# Nanobody variants against ubiquitin conjugating enzyme E2 A

The nanobody covered the edge of a β-sheet on ubiquitin conjugating enzyme E2 A, together with the flanking loops and a neighboring helix. Its third complementarity-determining region (CDR3) lay along that edge as an additional strand, joined by backbone hydrogen bonds.

Target sequence: MSTPARRRLMRDFKRPEGTPFEDGTFKLTIEFTEEYPNKPPTVRFISKMFHPNVYADGSICLDILQNRWSPTYDVSSILTSIQSLLDEPNPNSPANSQAAQLYQENKREYEKRVSAIVEQSWRDC

Starting binder: QVQLVESGGGLVQAGGSLRLSCAASGRSISSLTMGWYRQAPGKQRELVAAINSGGSTDYGDFVKGRFTISRGNAKNTVYLQMNSLSVEDTAVYYCAAEAIVRLRGGIVIEISLIYWGQGTQVTVSS

In silico complex, binder last:
Amino acid sequence: MSTPARRRLMRDFKRPEGTPFEDGTFKLTIEFTEEYPNKPPTVRFISKMFHPNVYADGSICLDILQNRWSPTYDVSSILTSIQSLLDEPNPNSPANSQAAQLYQENKREYEKRVSAIVEQSWRDC
Amino acid sequence: QVQLVESGGGLVQAGGSLRLSCAASGRSISSLTMGWYRQAPGKQRELVAAINSGGSTDYGDFVKGRFTISRGNAKNTVYLQMNSLSVEDTAVYYCAAEAIVRLRGGIVIEISLIYWGQGTQVTVSS
């Protein structure tokens, strides 16, 4: 009968999906410049990545870090967007053409490449 | 969020001393790694001094014992005492703060949040 118990049941229905990045440990930097919050911070993966929307230098092709930035966004908004991007790549913002091609045309090979990256993420500590 | 404001820069003659201050707001610095960096025109930004939350310090090789970083947690301020200054020390000096956050879920993301101040000019004349 307690309200907290009912809220817990609703939260438990939304379980994490199986993403090929699951169990990975990835390092990211968010660097805030003097122009923040008027301009987005600089966000970069330090860990090696294989993802359609992540450039070789670790920068991310993500609209809220570019033309859809809003000064009202905070670190939580940025991280939520990045996690969503890892779960569901955006085909309209290709930054890694090989990853984008495999994601669209050969999901089995894409997931194999991502699994290797996940394993590497454990050693890059 | 953390905002950092440097002060104490200026013009000083070679052999002189300056004390830089970096006042932090928005968050206590007691749990953060704090640092001073410098950048001369046309050069890369380089570490001058860092101090972790436990008080351990690290210095750039060029410091050679001339500079001392310290923190005043009660005033939420970090300091850089600079002695025996030379022309080669002329640069913009930046205060920086690093906070580490872990986002946990099906994926673990370790995030280094890096905050910079606006910088203060130090000019050493011969």
């Amino acid at each position: 009968m307690s309200t907290p118990a009912r809220r817990r049941l609703m939260r438990d229905f939304k379980r994490p999906e199986g993403t090929p990045f699951e169990d990975g440990t990835f390092k990211l930097t968010i660097e805030f410049t003097e122009e923040y919050p008027n301009k987005p911070p600089t966000v970069r993966f330090i860990s090696k990545m294989f993802h359609p929307n992540v450039y070789a230098d670790g920068s991310i092709c993500l609209d809220i870090l570019q033309n859809r930035w809003s000064p009202t966004y905070d670190v939580s908004s940025i991280l939520t967007s990045i996690q969503s991007l890892l779960d569901e790549p955006n085909p309209n913002s290709p930054a890694n053409s090989q990853a984008a091609q495999l994601y669209q045309e050969n999901k089995r090979e894409y997931e194999k490449r991502v699994s290797a990256i996940v394993e590497q993420s454990w050693r890059d500590c | 969020q953390v905002q950092l404001v440097e002060s104490g820069g200026g013009l000083v003659q070679a052999g002189g001393s300056l004390r830089l201050s970096c006042a932090a707001s928005g968050r206590s610095i007691s749990s953060l790694t704090m640092g001073w960096y410098r950048q001369a025109p046309g050069k890369q930004r380089e570490l001058v001094a860092a101090i972790n939350s436990g008080g351990s310090t690290d210095y750039g090789d060029f410091v050679k014992g001339r500079f001392t970083i310290s923190r005043g947690n009660a005033k939420n301020t970090v300091y850089l005492q600079m002695n025996s200054l030379s022309v080669e020390d002329t640069a913009v000096y930046y205060c920086a703060a690093e906070a580490i956050v872990r986002l946990r879920g099906g994926i673990v993301i370790e995030i280094s949040l890096i905050y910079w101040g606006q910088g203060t000019q130090v000019t050493v004349s011969s």

Numbering is sequential along each chain and follows no antibody scheme. All structures and outcomes, whether stronger, weaker or unchanged binding, were predicted computationally rather than measured. Each round modified the best design so far, called the baseline.

## Round 1: tyrosine 115 to leucine

Binder Tyr115, which rested against target Phe32, was replaced with leucine. The variant scored far below the baseline and could not be placed reliably on the target, suggesting that contact between the aromatic rings helped to anchor CDR3.

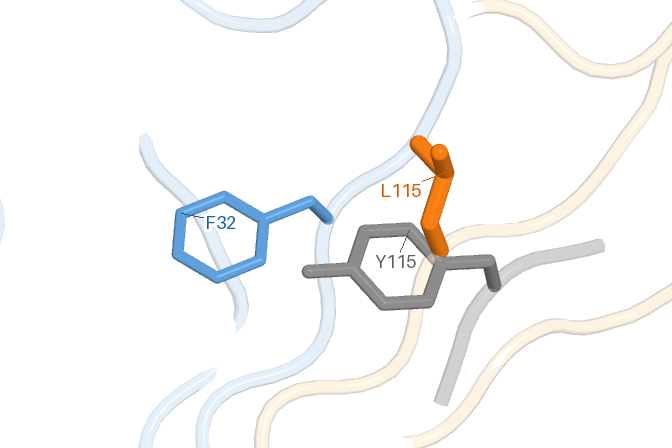
Tyrosine 115 to leucine beside target Phe32, with the old side chain gray, the new one orange and the target blue. Each close-up shows one of several predicted models, with close polar atoms joined by dashes; a bond that most other predictions lack is treated as absent in the text.

## Round 2: tyrosine 115 to valine

Valine next replaced the same tyrosine opposite target Phe32. The calculation strongly disfavored it. Again no dependable binding geometry emerged, consistent with a small aliphatic group substituting poorly for the ring.

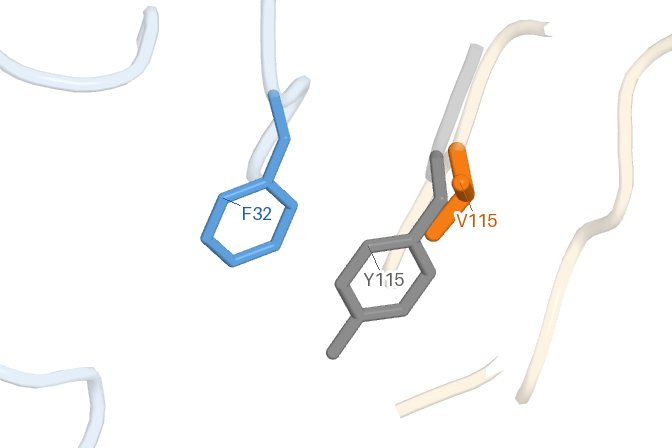
Tyrosine 115 to valine beside target Phe32.

## Round 3: glycine 106 to arginine

Binder Gly106, whose backbone hydrogen-bonded to that of target Asp23, became arginine. This design was predicted to bind better and became the baseline. Arginine kept the bond, lay against target Glu22 and formed a salt bridge with Asp87, so a long, positive side chain appeared to suit this acidic patch.

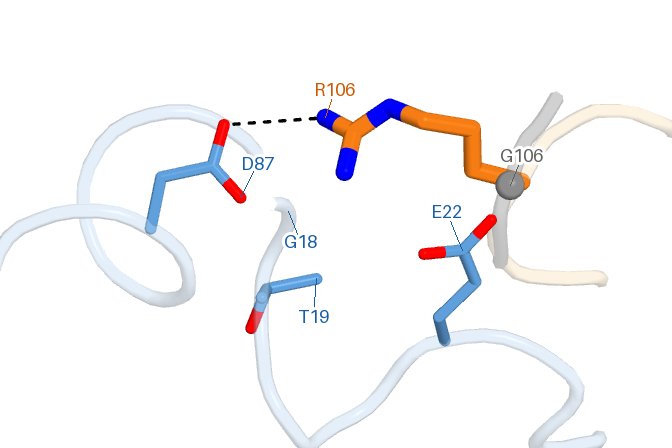
Glycine 106 to arginine with target Gly18, Thr19, Glu22 and Asp87.

## Round 4: arginine 106 to serine

Serine replaced the new arginine, which touched target Glu22, Asp23 and Asp87. The result scored below the baseline. The first two contacts survived, and binder Gln118 gained a hydrogen bond to target Glu34, but the salt bridge disappeared. Lost charge or lost bulk may have been responsible.

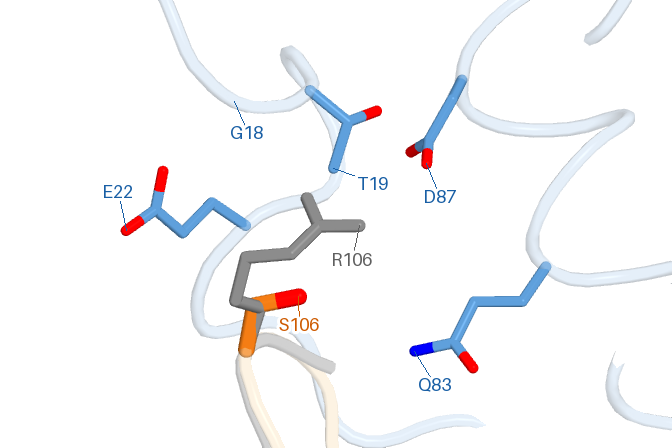
Arginine 106 to serine near target Glu22, Gln83 and Asp87.

## Round 5: leucine 113 to glycine

Binder Leu113, nestled among target Ile30, Phe32 and Val75, became glycine. Predicted binding was far worse. Glycine only grazed Ile30, and neighboring strand contacts, including a backbone bond, were lost despite gains at target Gln83. The replacement probably left a hydrophobic hollow unfilled.

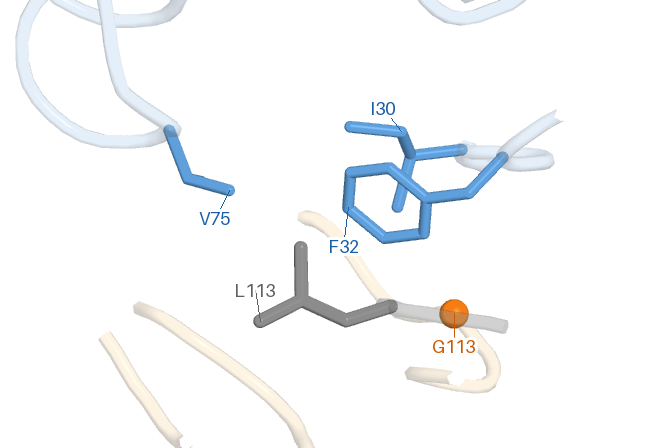
Leucine 113 to glycine among target Ile30, Phe32 and Val75.

## Round 6: leucine 32 to phenylalanine and alanine 99 to glutamate

Binder Leu32 in CDR1 and Ala99 in CDR3, neither in steady contact with the target, were replaced together. The calculation favored the pair, and both were carried forward. Neither new residue engaged the target steadily, and some hydrophobic contacts elsewhere lapsed. The contacts did not explain the gain, nor could it be assigned to either replacement.

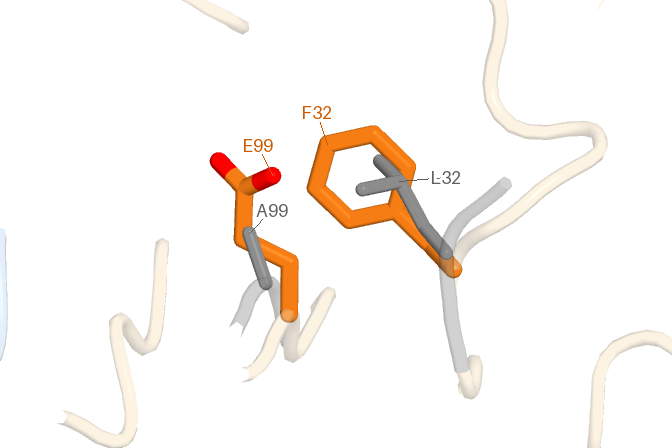
Leucine 32 to phenylalanine and alanine 99 to glutamate, with no target residue near enough to draw.

## Round 7: tyrosine 115 to valine

On the updated baseline, valine again replaced the tyrosine touching target Phe32. The variant was predicted to bind worse. This time valine held contact with Phe32, suggesting that the intervening replacements cushioned the loss of the ring.

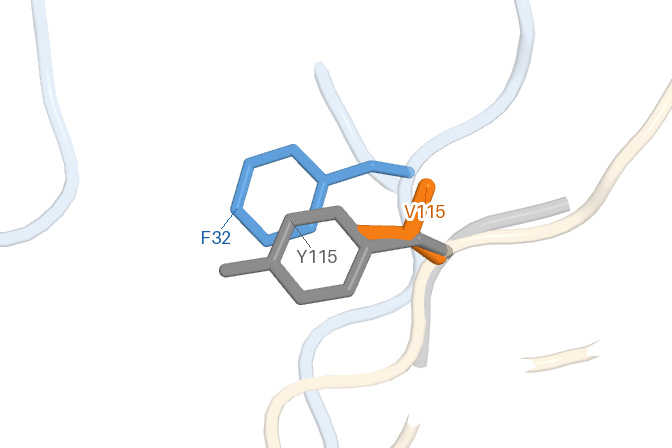
Tyrosine 115 to valine next to target Phe32.

## Round 8: isoleucine 107 to asparagine and glutamate 110 to tryptophan

Binder Ile107 touched target Phe21, while binder Glu110 lay against target Lys27 and paired with the backbone of Phe26 and Leu28. Their joint replacement with asparagine and tryptophan, respectively, was disfavored. Asparagine met target Gly24 instead, and tryptophan kept the backbone bonds but lost Lys27. Reduced hydrophobic contact or removal of a negative charge beside lysine could each have contributed.

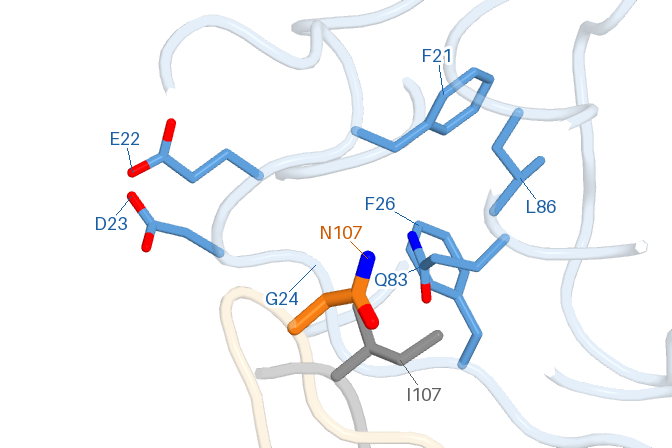
Isoleucine 107 to asparagine near target Phe21, Gly24 and Phe26.

## Round 9: isoleucine 109 to asparagine

Binder Ile109, in contact with target Leu28, became asparagine. The variant scored about level with the baseline, which was retained. The binder shifted, however: asparagine touched target Thr25 and bonded to the Phe26 backbone, while backbone bonds to Asp23 and Gly24 were lost. The new pairing may have offset those losses.

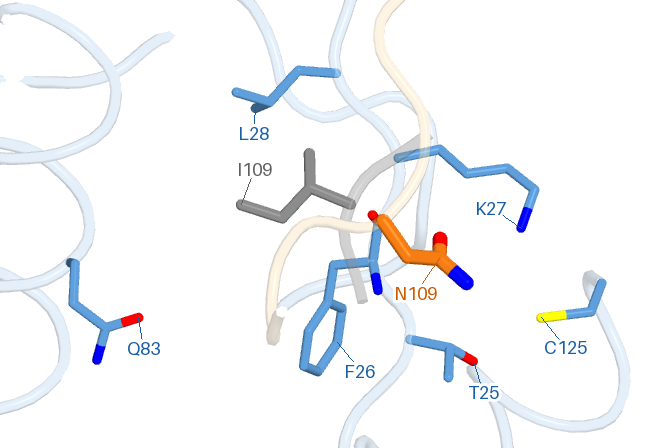
Isoleucine 109 to asparagine near target Thr25, Phe26 and Leu28.

## Round 10: isoleucine 109 to leucine

Leucine then replaced the same isoleucine beside target Leu28. It scored above the baseline and was adopted. Leucine reached target Gln83 as well as Leu28, and binder Leu103, Ile107 and Leu113 gained contacts with target Leu79, Leu86 and Val75, respectively. Moving the side-chain branch outward probably seated CDR3 better against the helix.

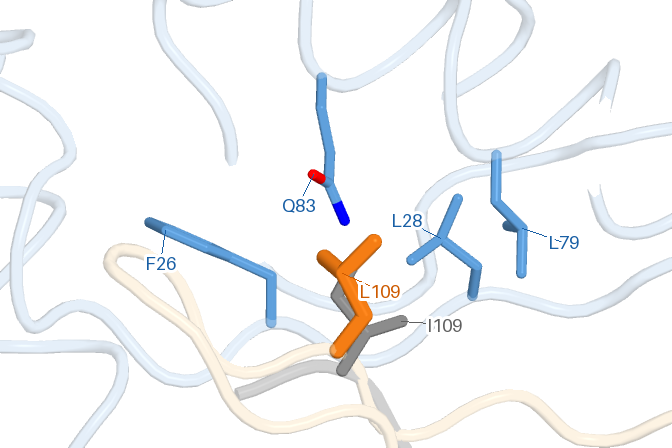
Isoleucine 109 to leucine with target Phe26, Leu28, Leu79 and Gln83.

## Round 11: valine 108 to glycine and leucine 109 to valine

Binder Val108 touched target Thr25 and paired with Gly24 and Phe26, while binder Leu109 met target Leu28 and Gln83. Shortening them to glycine and valine left predicted binding about the same, and the baseline stood. Contacts with Thr25 and Gln83 vanished, but the surviving backbone bonds and Leu28 contact apparently sufficed.

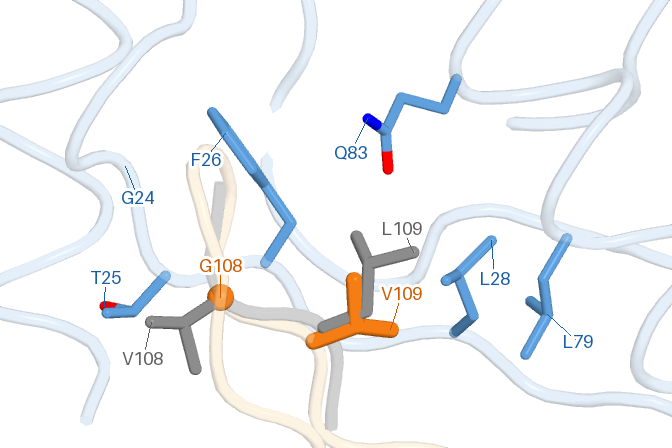
Valine 108 to glycine and leucine 109 to valine near target Thr25, Leu28 and Gln83.

## Round 12: serine 112 to phenylalanine

Binder Ser112, which touched target Thr29 and paired with Leu28 and Ile30, became phenylalanine. The calculation showed no clear preference, so serine stayed. The ring added contacts with target Lys27 and Ile46, yet the preserved backbone bonds seemed to matter more here.

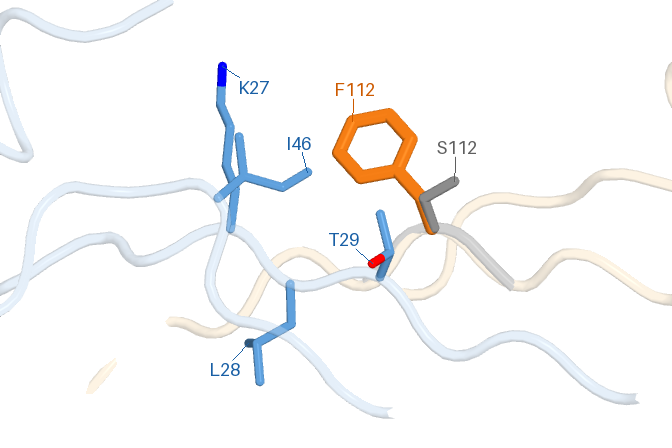
Serine 112 to phenylalanine with target Lys27, Leu28, Thr29 and Ile46.

## Round 13: isoleucine 111 to histidine and leucine 113 to isoleucine

Binder Ile111 sat against target Ile30 and Leu79, and binder Leu113 against target Ile30, Phe32 and Val75. With histidine and isoleucine in their places, the variant scored far below the baseline and yielded no trustworthy placement. A polar ring, altered branching or both may have fitted this hydrophobic groove poorly.

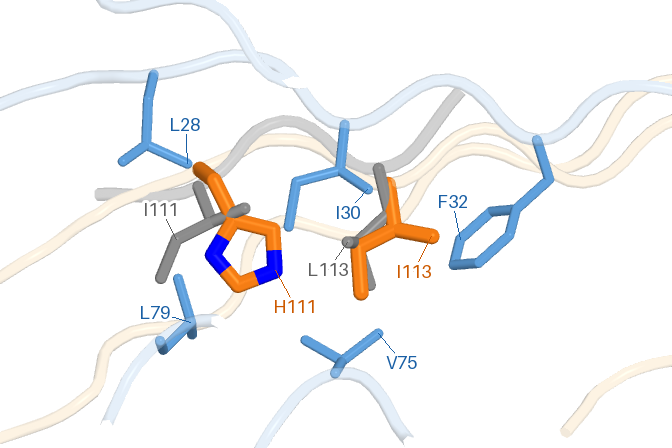
Isoleucine 111 to histidine and leucine 113 to isoleucine near target Ile30, Phe32, Val75 and Leu79.

## Round 14: arginine 106 to threonine

Threonine replaced the arginine contacting target Glu22, Asp23 and Asp87. Predicted binding was essentially unchanged, and arginine remained. Like serine, threonine kept the first two contacts without the salt bridge, so that bridge alone could not explain the ranking. Its extra methyl group may have compensated, although the contacts did not show how.

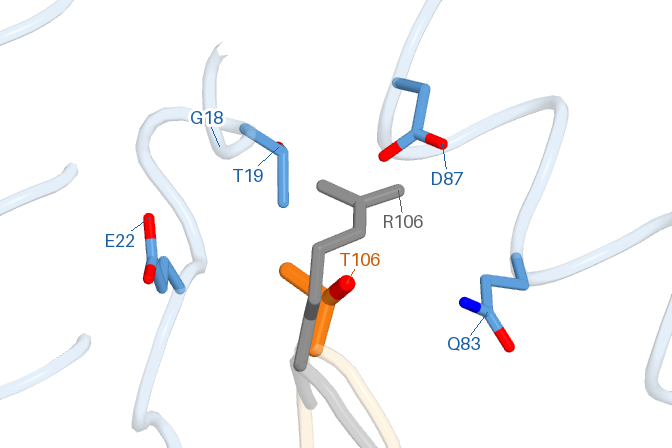
Arginine 106 to threonine near target Glu22, Gln83 and Asp87.

## Round 15: isoleucine 111 to aspartate

Binder Ile111, between target Ile30 and Leu79, became aspartate. This replacement was heavily disfavored, and the binder's position became uncertain. Burying a negative charge among nonpolar side chains was the likely cost.

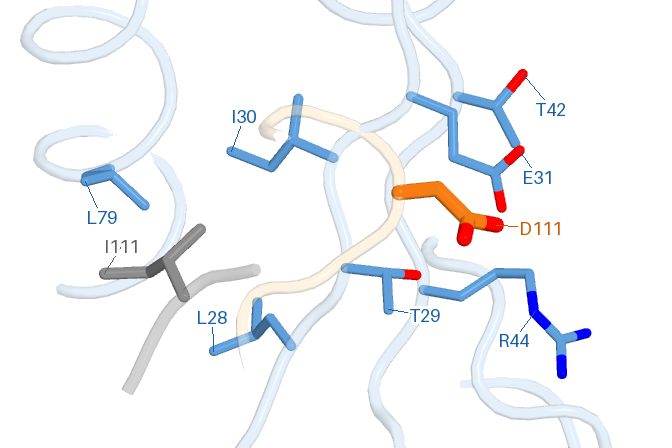
Isoleucine 111 to aspartate, overlaid on the earlier design's pose, near target Leu28, Ile30 and Leu79.

## Round 16: isoleucine 114 to asparagine

Binder Ile114, which lay against target Glu31 and paired with Ile30 and Phe32, became asparagine. The variant was predicted to bind worse. Its contacts were unchanged and offered no explanation, though asparagine's lower tendency to form β-strands may have mattered.

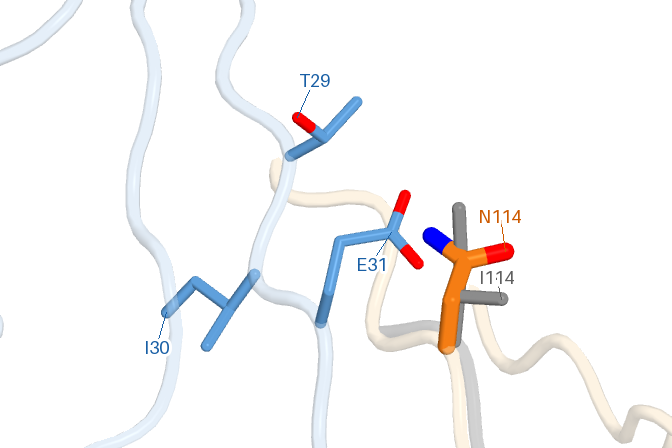
Isoleucine 114 to asparagine with target Thr29, Ile30 and Glu31.

## Round 17: isoleucine 107 to glutamine

Glutamine replaced binder Ile107, which touched target Thr19, Phe21, Phe26 and Leu86. It scored on a par with the baseline and was not adopted. Glutamine traded the first two contacts for target Gly24, its methylene groups perhaps preserving enough contact with Phe26 and Leu86.

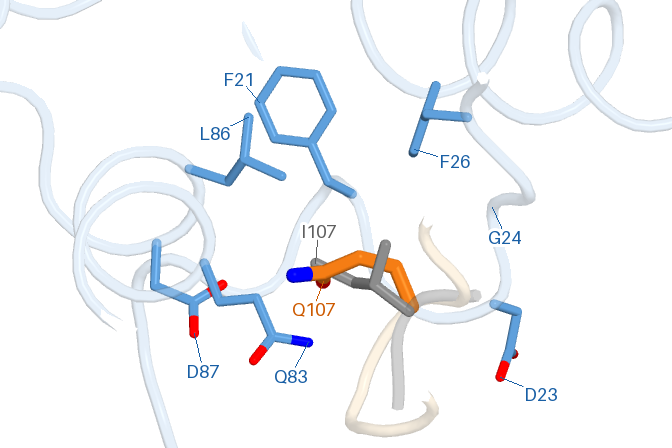
Isoleucine 107 to glutamine near target Phe21, Gly24, Phe26 and Leu86.

## Round 18: valine 108 to serine and isoleucine 111 to threonine

Binder Val108, against target Thr25, and binder Ile111, against target Ile30 and Leu79, were replaced together. The calculation was indifferent, leaving the baseline in place. Serine kept valine's contacts and backbone bonds, while threonine kept isoleucine's contacts and added target Leu28. Being uncharged and β-branched, threonine plausibly mimicked isoleucine.

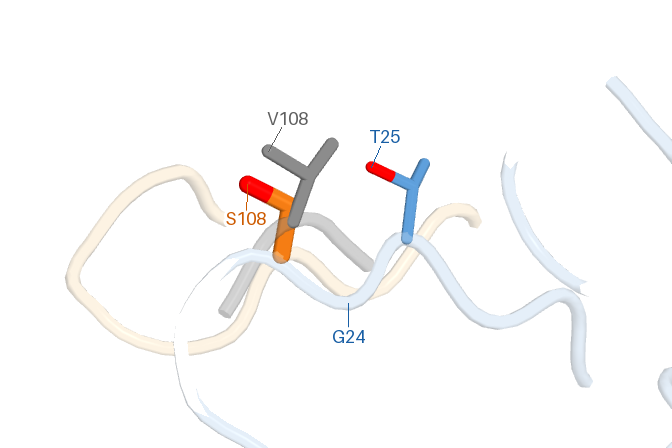
Valine 108 to serine with target Gly24 and Thr25.

## The best design and the target's preferences

The best design came from round 10 and scored far above the start. It combined leucine 32 to phenylalanine, alanine 99 to glutamate, glycine 106 to arginine and isoleucine 109 to leucine.

Final binder: QVQLVESGGGLVQAGGSLRLSCAASGRSISSFTMGWYRQAPGKQRELVAAINSGGSTDYGDFVKGRFTISRGNAKNTVYLQMNSLSVEDTAVYYCAAEEIVRLRGRIVLEISLIYWGQGTQVTVSS

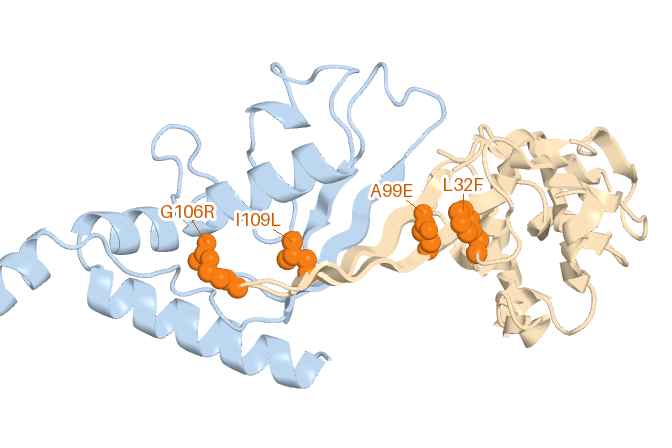
The final complex, with the target pale blue, the binder pale orange and side chains that differ from the start as orange spheres.

The predictions favored a CDR3 strand paired with the target's sheet through the backbone of binder positions 108, 110, 112 and 114. Side chains could vary at 108 and 112, isoleucine was preferred to asparagine at 114, and binder Glu110 formed a salt bridge with target Lys27.

Between sheet and helix, the calculation favored hydrophobic binder residues: leucine at 109 and 113, an uncharged, branched residue such as isoleucine at 111, and aromatic tyrosine at 115. Arginine or threonine suited position 106, isoleucine or glutamine suited 107, and binder Phe32 and Glu99 were supported only as a pair. The changes to avoid, by these predictions, were chiefly a negative charge at 111, histidine there combined with isoleucine at 113, removal of the side chain at 113, and loss of the ring at 115.